Mutating a nanobody against HslJ

The target is heat shock protein HslJ from Taibaiella, possibly a single domain of it: MRYLLVLSLFALASCSATRQTGKSADTAAKASLKGTVWTLSRIPGTEMEKTRKPVTILLSDTSARYGGYGGCNGYGGDYVLNGDSLKLGEVLATMMACKPGSHTENNFFKALRETNMYQISGDKLLLKNGNTTLAELTRSKKD

The starting nanobody, numbered sequentially like the target: QVQLVESGGGLVQPGRSLRLSCAASGYTVSTYIQAWYRQAPGKQRELVASINFFGGRDYADSVKGRFTISRDNGKNTVYLQMNSLKPEDTAVYYCNVVGSDYWGQGTQVTVSS

Predicted structure:
């Protein structure tokens, strides 16, 4: 019954603070919610007609504003973001009459209005209400 | 307080060009979606063009290829370049912050011989 105190100084030689500033961590594998253009891929339980151009959303990282192309109209609003909680508020859009029989814009705006959470996995964004996925989006290709 | 002031309207002959300006104050144009609408006498106000915060543009079919929306963030101003004007383009033109009740007072464009 006698303990040998081995003082192990593992000096993790942090090789001196080279590049602790200016050289950001690896961001290549995961998109940020804000500042990324997201393209709508699917609204669960609906069929999506072809639209003239991709349905998109961007959350500004310089203001609490979001917007994009809804399938017919341009749209936007204010968002509140707190951790994984996301509220997109009232969806406000230009007032173009959409093609008869189209439904993607209305379904997408409903998904935006009902969103209270989000989840990002790689290039995918899920807009959610609790555990229910309302819309699936994919990071848009650059340019 | 938000203000939108349209200018650049006038009387022009068919085939000529005009550039409309929307000078904005009280907000930053690059953080909102901007739109141009027009209203002819006895008609409903209709969307002409819009520009979003990442520079995406959209146009009514009746003006595609003739009209161009743009913005100058340094001047906090949105433009509508209107080329190859037709009598059917005669209207009061309004700029608007999409998602708001903020409108300018409008500028008259008249295309006539």
């Amino acid at each position: 019954m006698r303990y040998l105190l081995v003082l192990s100084l593992f000096a993790l030689a942090s090789c001196s603070a080279t590049r602790q500033t200016g050289k950001s961590a690896d961001t290549a594998a995961k998109a940020s919610l804000k500042g990324t253009v997201w393209t709508l891929s699917r609204i669960p339980g609906t069929e999506m007609e072809k639209t003239r151009k991709p349905v998109t959303i961007l959350l500004s990282d310089t203001s609490a504003r979001y917007g994009g192309y809804g399938g017919c109209n341009g749209y936007g609003g204010d968002y509140v973001l707190n951790g994984d909680s996301l509220k997109l508020g009232e969806v406000l859009a230009t007032m173009m009459a959409c093609k008869p029989g189209s439904h993607t814009e209305n379904n997408f705006f409903k998904a935006l209005r009902e969103t209270n959470m989000y989840q990002i996995s790689g290039d995918k964004l899920l807009l959610k209400n609790g555990n229910t996925t309302l819309a699936e989006l994919t990071r848009s290709k650059k340019d | 307080q938000v203000q939108l002031v349209e200018s650049g309207g006038g009387l022009v002959q068919p085939g000529r060009s005009l550039r409309l300006s929307c000078a904005a104050s009280g907000y930053t144009v690059s953080t909102y979606i901007q739109a141009w609408y027009r209203q002819a006498p006895g008609k409903q106000r209709e969307l002409v063009a819009s520009i979003n915060f990442f520079g995406g543009r959209d146009y009514a079919d009746s003006v595609k290829g003739r009209f161009t929306i743009s913005r100058d963030n340094g001047k906090n101003t949105v433009y509508l370049q209107m080329n190859s004007l037709k009598p059917e383009d005669t209207a009061v033109y309004y700029c608007n912050v999409v998602g708001s009740d903020y409108w300018g007072q409008g500028t008259q464009v008249t295309v006539s011989s």

All structures and outcomes here come from computational predictions of the binding interface, not from measurements.

1. Q: What does F54L do in the binder's CDR2? A: It comes out behind the starting design, our first parent, in the prediction. Phe54 rests on the target's Val37 and Leu58, while the leucine variant cannot be placed reliably. The smaller side chain may cover too little of that hydrophobic patch in this setting.

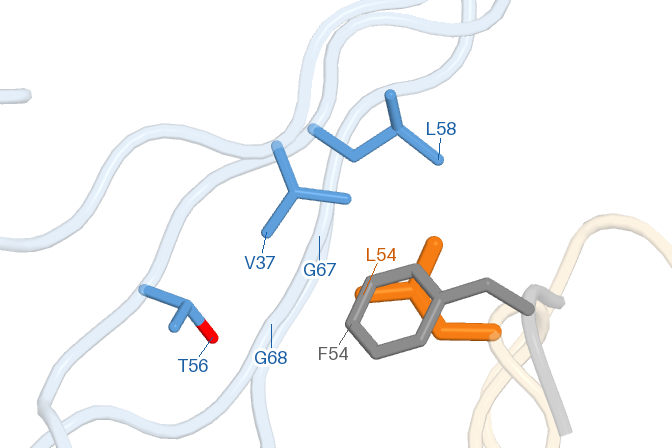
F54L near the target's Val37 and Leu58, with the old side chain in gray, the new one in orange and target residues in blue. These views use one predicted model apiece and draw its polar contacts as dashes; a bond that most other predictions lack is treated as absent in the text.

2. Q: How does R57Y, also in CDR2, fare? A: It finishes level with the parent, which stays. Arginine and tyrosine both hydrogen-bond to the target's Lys53 through their backbone, which probably explains why the side chain matters little.

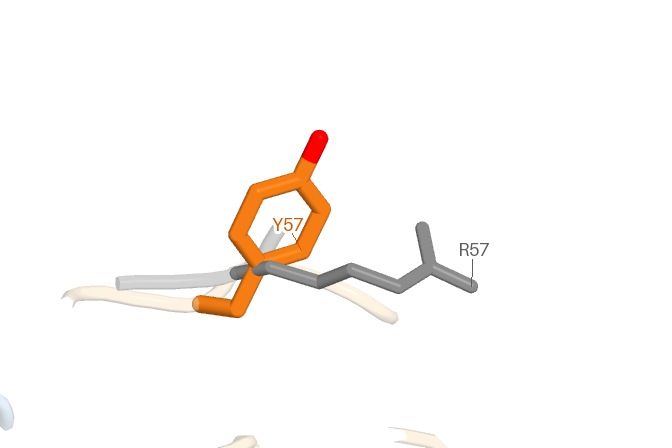
R57Y, with no target residue near enough to draw.

3. Q: What happens with I33F in CDR1? A: It comes out far ahead in the prediction and becomes the parent. Ile33 leans on the target's Tyr75, whereas Phe33 also covers Gly74 and Thr94. Glycine leaves strand backbone exposed, a plausible seat for a flat ring. The binder's Phe53 trades the target's Tyr66 and Gly67 for Gly76 and Gly77, its Phe54 gains the target's Ser60, and its Tyr32 leaves the target's Arg65.

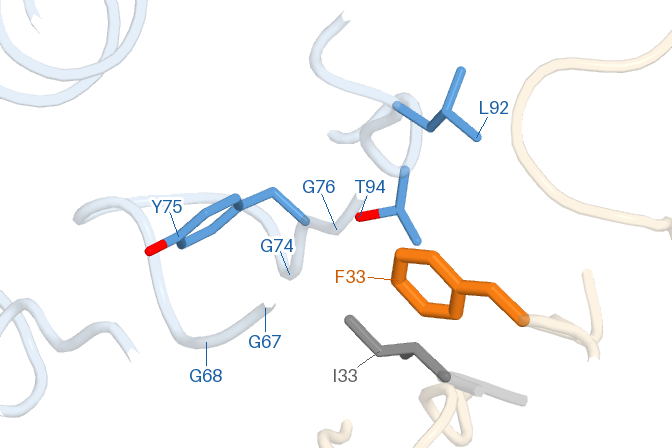
I33F beside the target's Gly74, Tyr75 and Thr94.

4. Q: Where does F53H in CDR2 land? A: Far behind the parent. Phe53 lies against the target's Arg65, Gly76 and Gly77, but histidine yields no dependable binding pose. A smaller, more polar ring seems a poor cover for this stretch of strand.

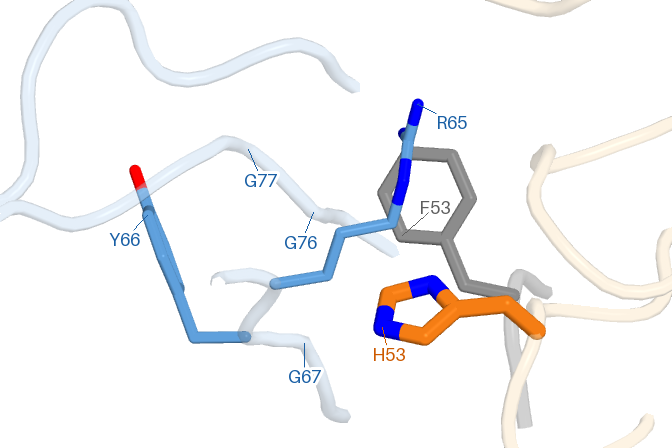
F53H with the target's Arg65, Gly76 and Gly77.

5. Q: What is the effect of D58S in CDR2? A: The prediction puts it behind. Asp58 forms salt bridges with Arg52 and Lys53 on a target loop, and serine holds no lasting contact. Losing the negative charge opposite this basic pair is the likely cost.

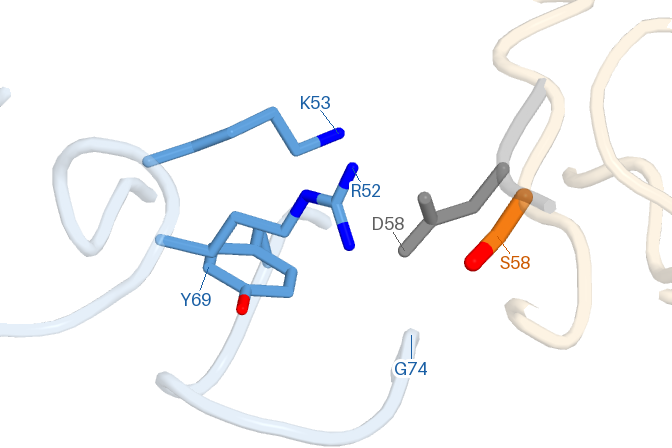
D58S facing the target's Arg52 and Lys53.

6. Q: How do the CDR2 mutations N52M+F53Y do together? A: The pair comes out behind. Met52 packs against the target's Gly68, which Asn52 only grazed, and Tyr53 keeps the target's Arg65 and Gly76 while swapping Gly77 for Tyr66. Meanwhile the binder's Leu47 and Phe54 lose the target's Met96 and Gly67, respectively. Those losses may outweigh the gain, though neither mutation can be singled out.

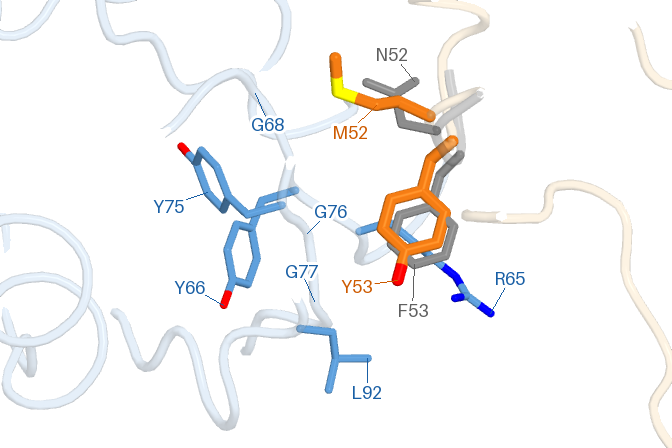
N52M+F53Y among the target's Arg65, Tyr66, Gly68 and Gly76.

7. Q: What about F54W? A: This one falls far behind. In the parent, Phe54 spans the target's Leu58, Ser60, Arg65, Tyr66 and Gly67. Tryptophan holds Leu58 and Gly67 and adds Gly68, but the pose shifts: the binder's Phe33 loses the target's Thr94, and its Phe53 slides off Gly76 and Gly77. The double ring is probably too bulky to fit without displacing its neighbors.

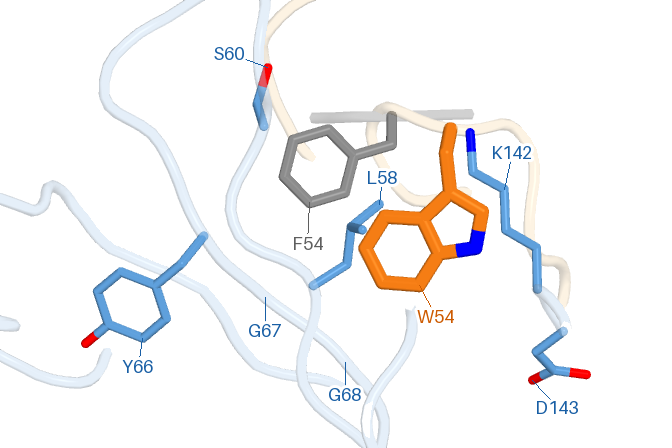
F54W near the target's Leu58, Gly67 and Gly68.

8. Q: What does F33V bring? A: A large drop behind the parent. Where phenylalanine covered the target's Gly74, Tyr75 and Thr94, valine just brushes Tyr75. The nanobody repositions, its Tyr37 losing a hydrogen bond to the backbone of the target's Met95 and its Phe53 leaving Gly76 and Gly77. Like the original isoleucine, valine appears to lack the reach and flat face this site favors.

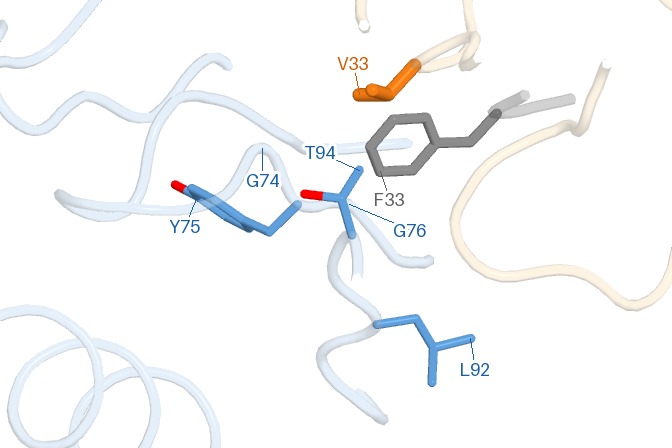
F33V with the target's Gly74, Tyr75 and Thr94.

9. Q: How does D58S+Y59T in CDR2 compare? A: The prediction places it far behind. Ser58 only skims the target's Arg52 and Lys53, so the salt bridges are gone. D58S alone cost less on this same parent, suggesting that Y59T adds harm. The contacts don't show why, since tyrosine and threonine both have only a glancing touch with the target's Arg52.

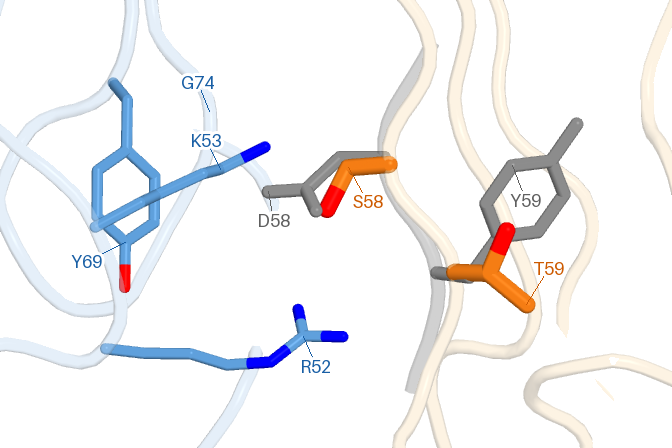
D58S+Y59T opposite the target's Arg52 and Lys53.

10. Q: What comes of T31I in CDR1? A: It roughly ties, and the parent is kept. Either residue hydrogen-bonds to the target's Arg65 through its backbone, so the switch from polar to hydrophobic appears to be tolerated.

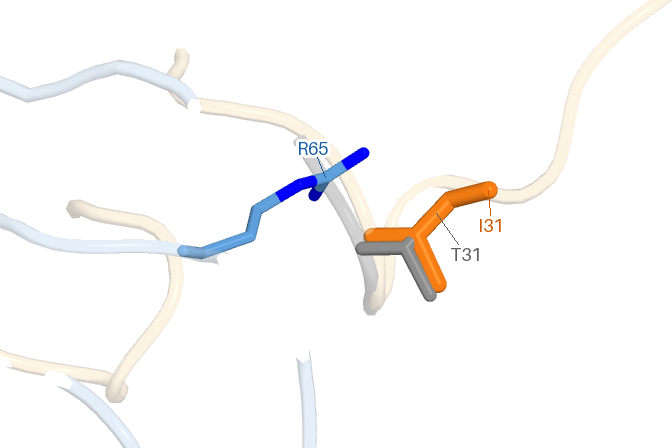
T31I next to the target's Arg65.

11. Q: How does F54L+G56I in CDR2 turn out? A: It comes out ahead in the prediction and is the new parent. Leu54 keeps the target's Leu58, Arg65 and Tyr66 but gives up Ser60 and Gly67. Ile56 also packs against that Leu58, where glycine had no stable contact. The binder's Phe33 and Phe53 both reach the target's Leu92, and its Asn52 hydrogen-bonds to the backbone of Tyr75, although its Trp103 loses Met95. Two aliphatic side chains may cover the target's leucine better than one ring. F54L alone lost in round 1, but on a different parent, so the credit stays with the pair.

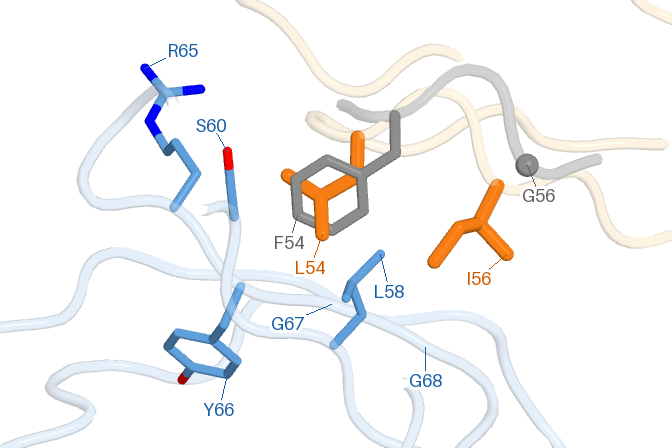
F54L+G56I around the target's Leu58, Arg65 and Tyr66.

12. Q: What follows from F33S+S50A, spanning CDR1 and CDR2? A: The variant ends far behind. Phe33 was covering the target's Gly74, Tyr75, Leu92 and Thr94, with Ser50 just grazing Thr94, and now no trustworthy pose emerges. Losing the ring would fit round 8, but S50A may contribute too.

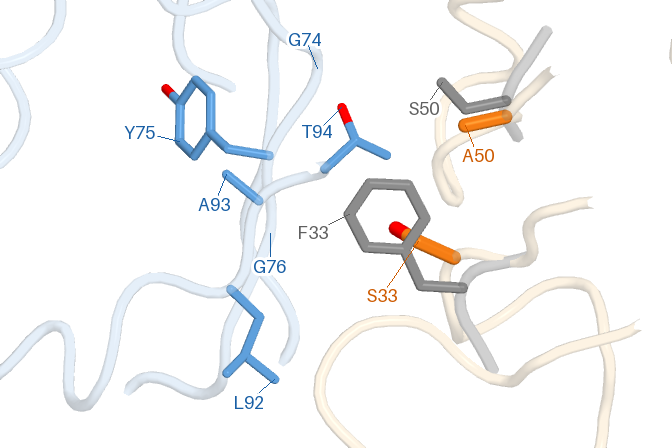
F33S+S50A with the target's Gly74, Tyr75, Leu92 and Thr94.

13. Q: And Y32F+S50G, in the same two loops? A: It trails the parent by a wide margin, with no reliable placement on the target. Tyr32 and Ser50 had only faint contact with the target's Arg65 and Thr94, respectively, so the contacts leave this result unexplained.

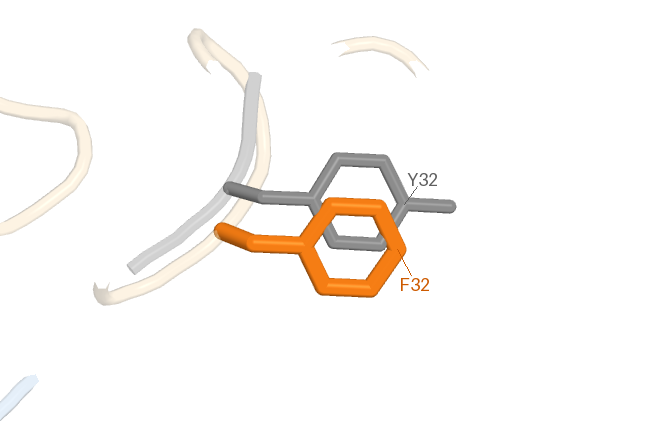
Y32F, with the variant laid onto the earlier design's pose and no target residue close enough to draw.

14. Q: What does F33Y+F53L do? A: It draws about even, so the parent remains. Tyr33 packs more widely than phenylalanine and hydrogen-bonds to the target's Gly74 backbone and to Thr94. Leu53 leaves Phe53's site on the target's Arg65, Gly76, Gly77 and Leu92 for Leu58, Tyr66 and Gly67. In the shifted pose the binder's Ser50 also bonds to the target's Thr94, but its Thr31, Tyr37 and Leu47 lose their holds on Arg65, Met95 and Met96, respectively. Gains and losses seem to cancel.

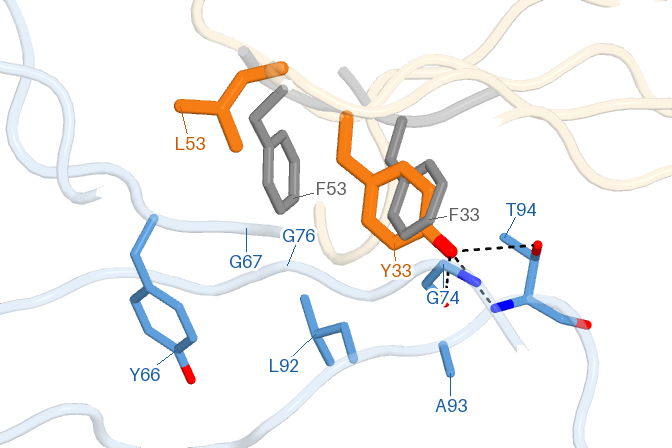
F33Y+F53L among the target's Tyr66, Gly67, Gly74 and Thr94.

15. Q: How does N52Q in CDR2 perform? A: It comes out behind. Asn52 hydrogen-bonds to the backbone of the target's Tyr75, while glutamine, one carbon longer, bonds to that of Gly68 instead. The binder's Phe33 and Phe53 both lose the target's Leu92, and its Asp58 loses Tyr69. Despite small gains elsewhere, the extra length may disturb the surrounding packing.

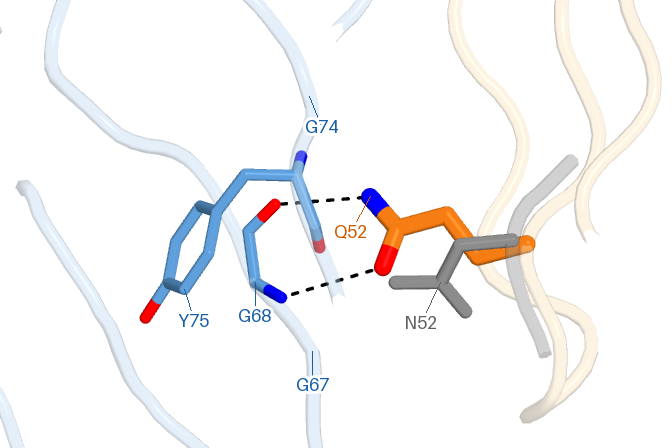
N52Q near the target's Gly68 and Tyr75.

16. Q: Where does F33H+I56N end up? A: Far behind in the prediction, without a credible pose. Polar residues replace both Phe33, on the target's Gly74, Tyr75, Leu92 and Thr94, and Ile56, on its Leu58. Lost hydrophobic packing is a plausible cause, but the two effects cannot be separated.

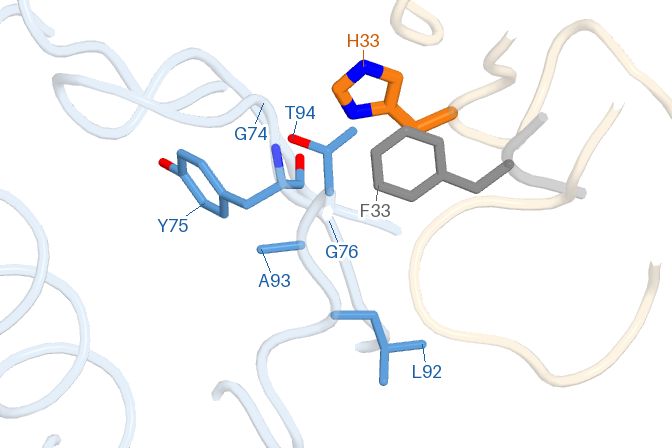
F33H beside the target's Gly74, Tyr75, Leu92 and Thr94.

17. Q: What happens with S50H in CDR2? A: It comes out ahead and takes over as parent. Serine hardly reached the target's Thr94, whereas histidine packs against both Thr94 and Gly74, probably filling spare room between loop and strand. The binder's Trp103 regains the target's Met95. The variant wins even though its Phe33 loses the target's Leu92, its Asn52 the bond to Tyr75, and its Asp58 the contact with Tyr69.

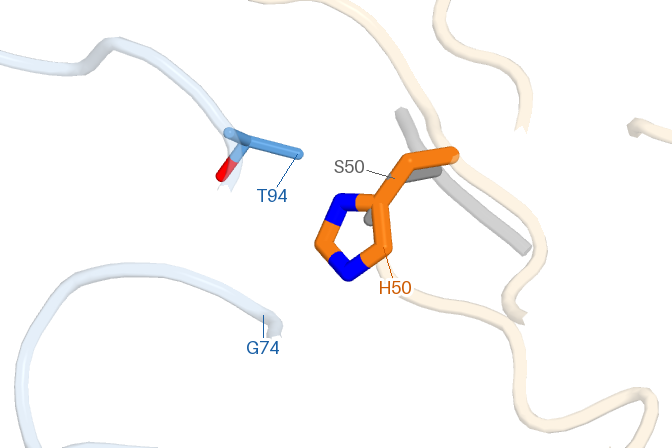
S50H against the target's Gly74 and Thr94.

The best design overall carries I33F+S50H+F54L+G56I. It comes out far ahead of the start, with a confidently predicted interface: QVQLVESGGGLVQPGRSLRLSCAASGYTVSTYFQAWYRQAPGKQRELVAHINFLGIRDYADSVKGRFTISRDNGKNTVYLQMNSLKPEDTAVYYCNVVGSDYWGQGTQVTVSS

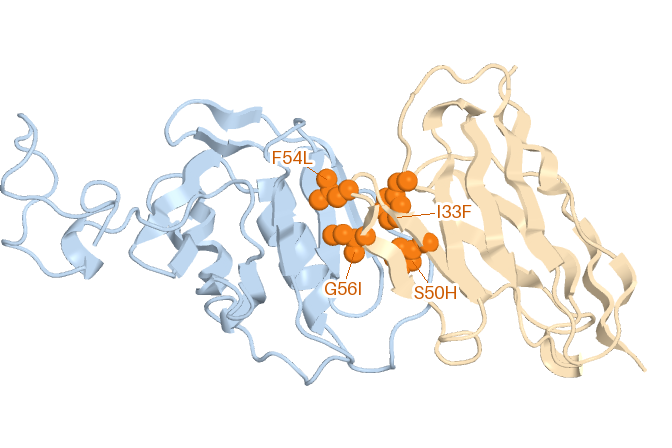
The whole final complex, with the target in pale blue, the binder in pale orange and side chains that differ from the start as orange spheres.

So what does HslJ want from a binder? The predictions favor broad side chains over its glycine-rich strands. Binder position 33 does best with a large ring across the target's Gly74, Tyr75 and Thr94: phenylalanine, or perhaps tyrosine, which tied when paired with F53L. The binder's His50 adds cover on Gly74 and Thr94, and its Phe53 lies over Arg65, Gly76, Gly77 and Leu92. The target's Leu58 favors hydrophobic partners, here Leu54 and Ile56 together, and its Arg52 and Lys53 favor an acidic residue at binder position 58.

The binder's Tyr37, Leu47, Val98 and Trp103 hold the target loop from Leu92 to Met96, though none was mutated. Binder positions 31 and 57 each tolerated a very different side chain. The predictions argue against small residues at binder position 33, histidine at 53, tryptophan at 54, longer side chains at 52 and losing the charge at 58.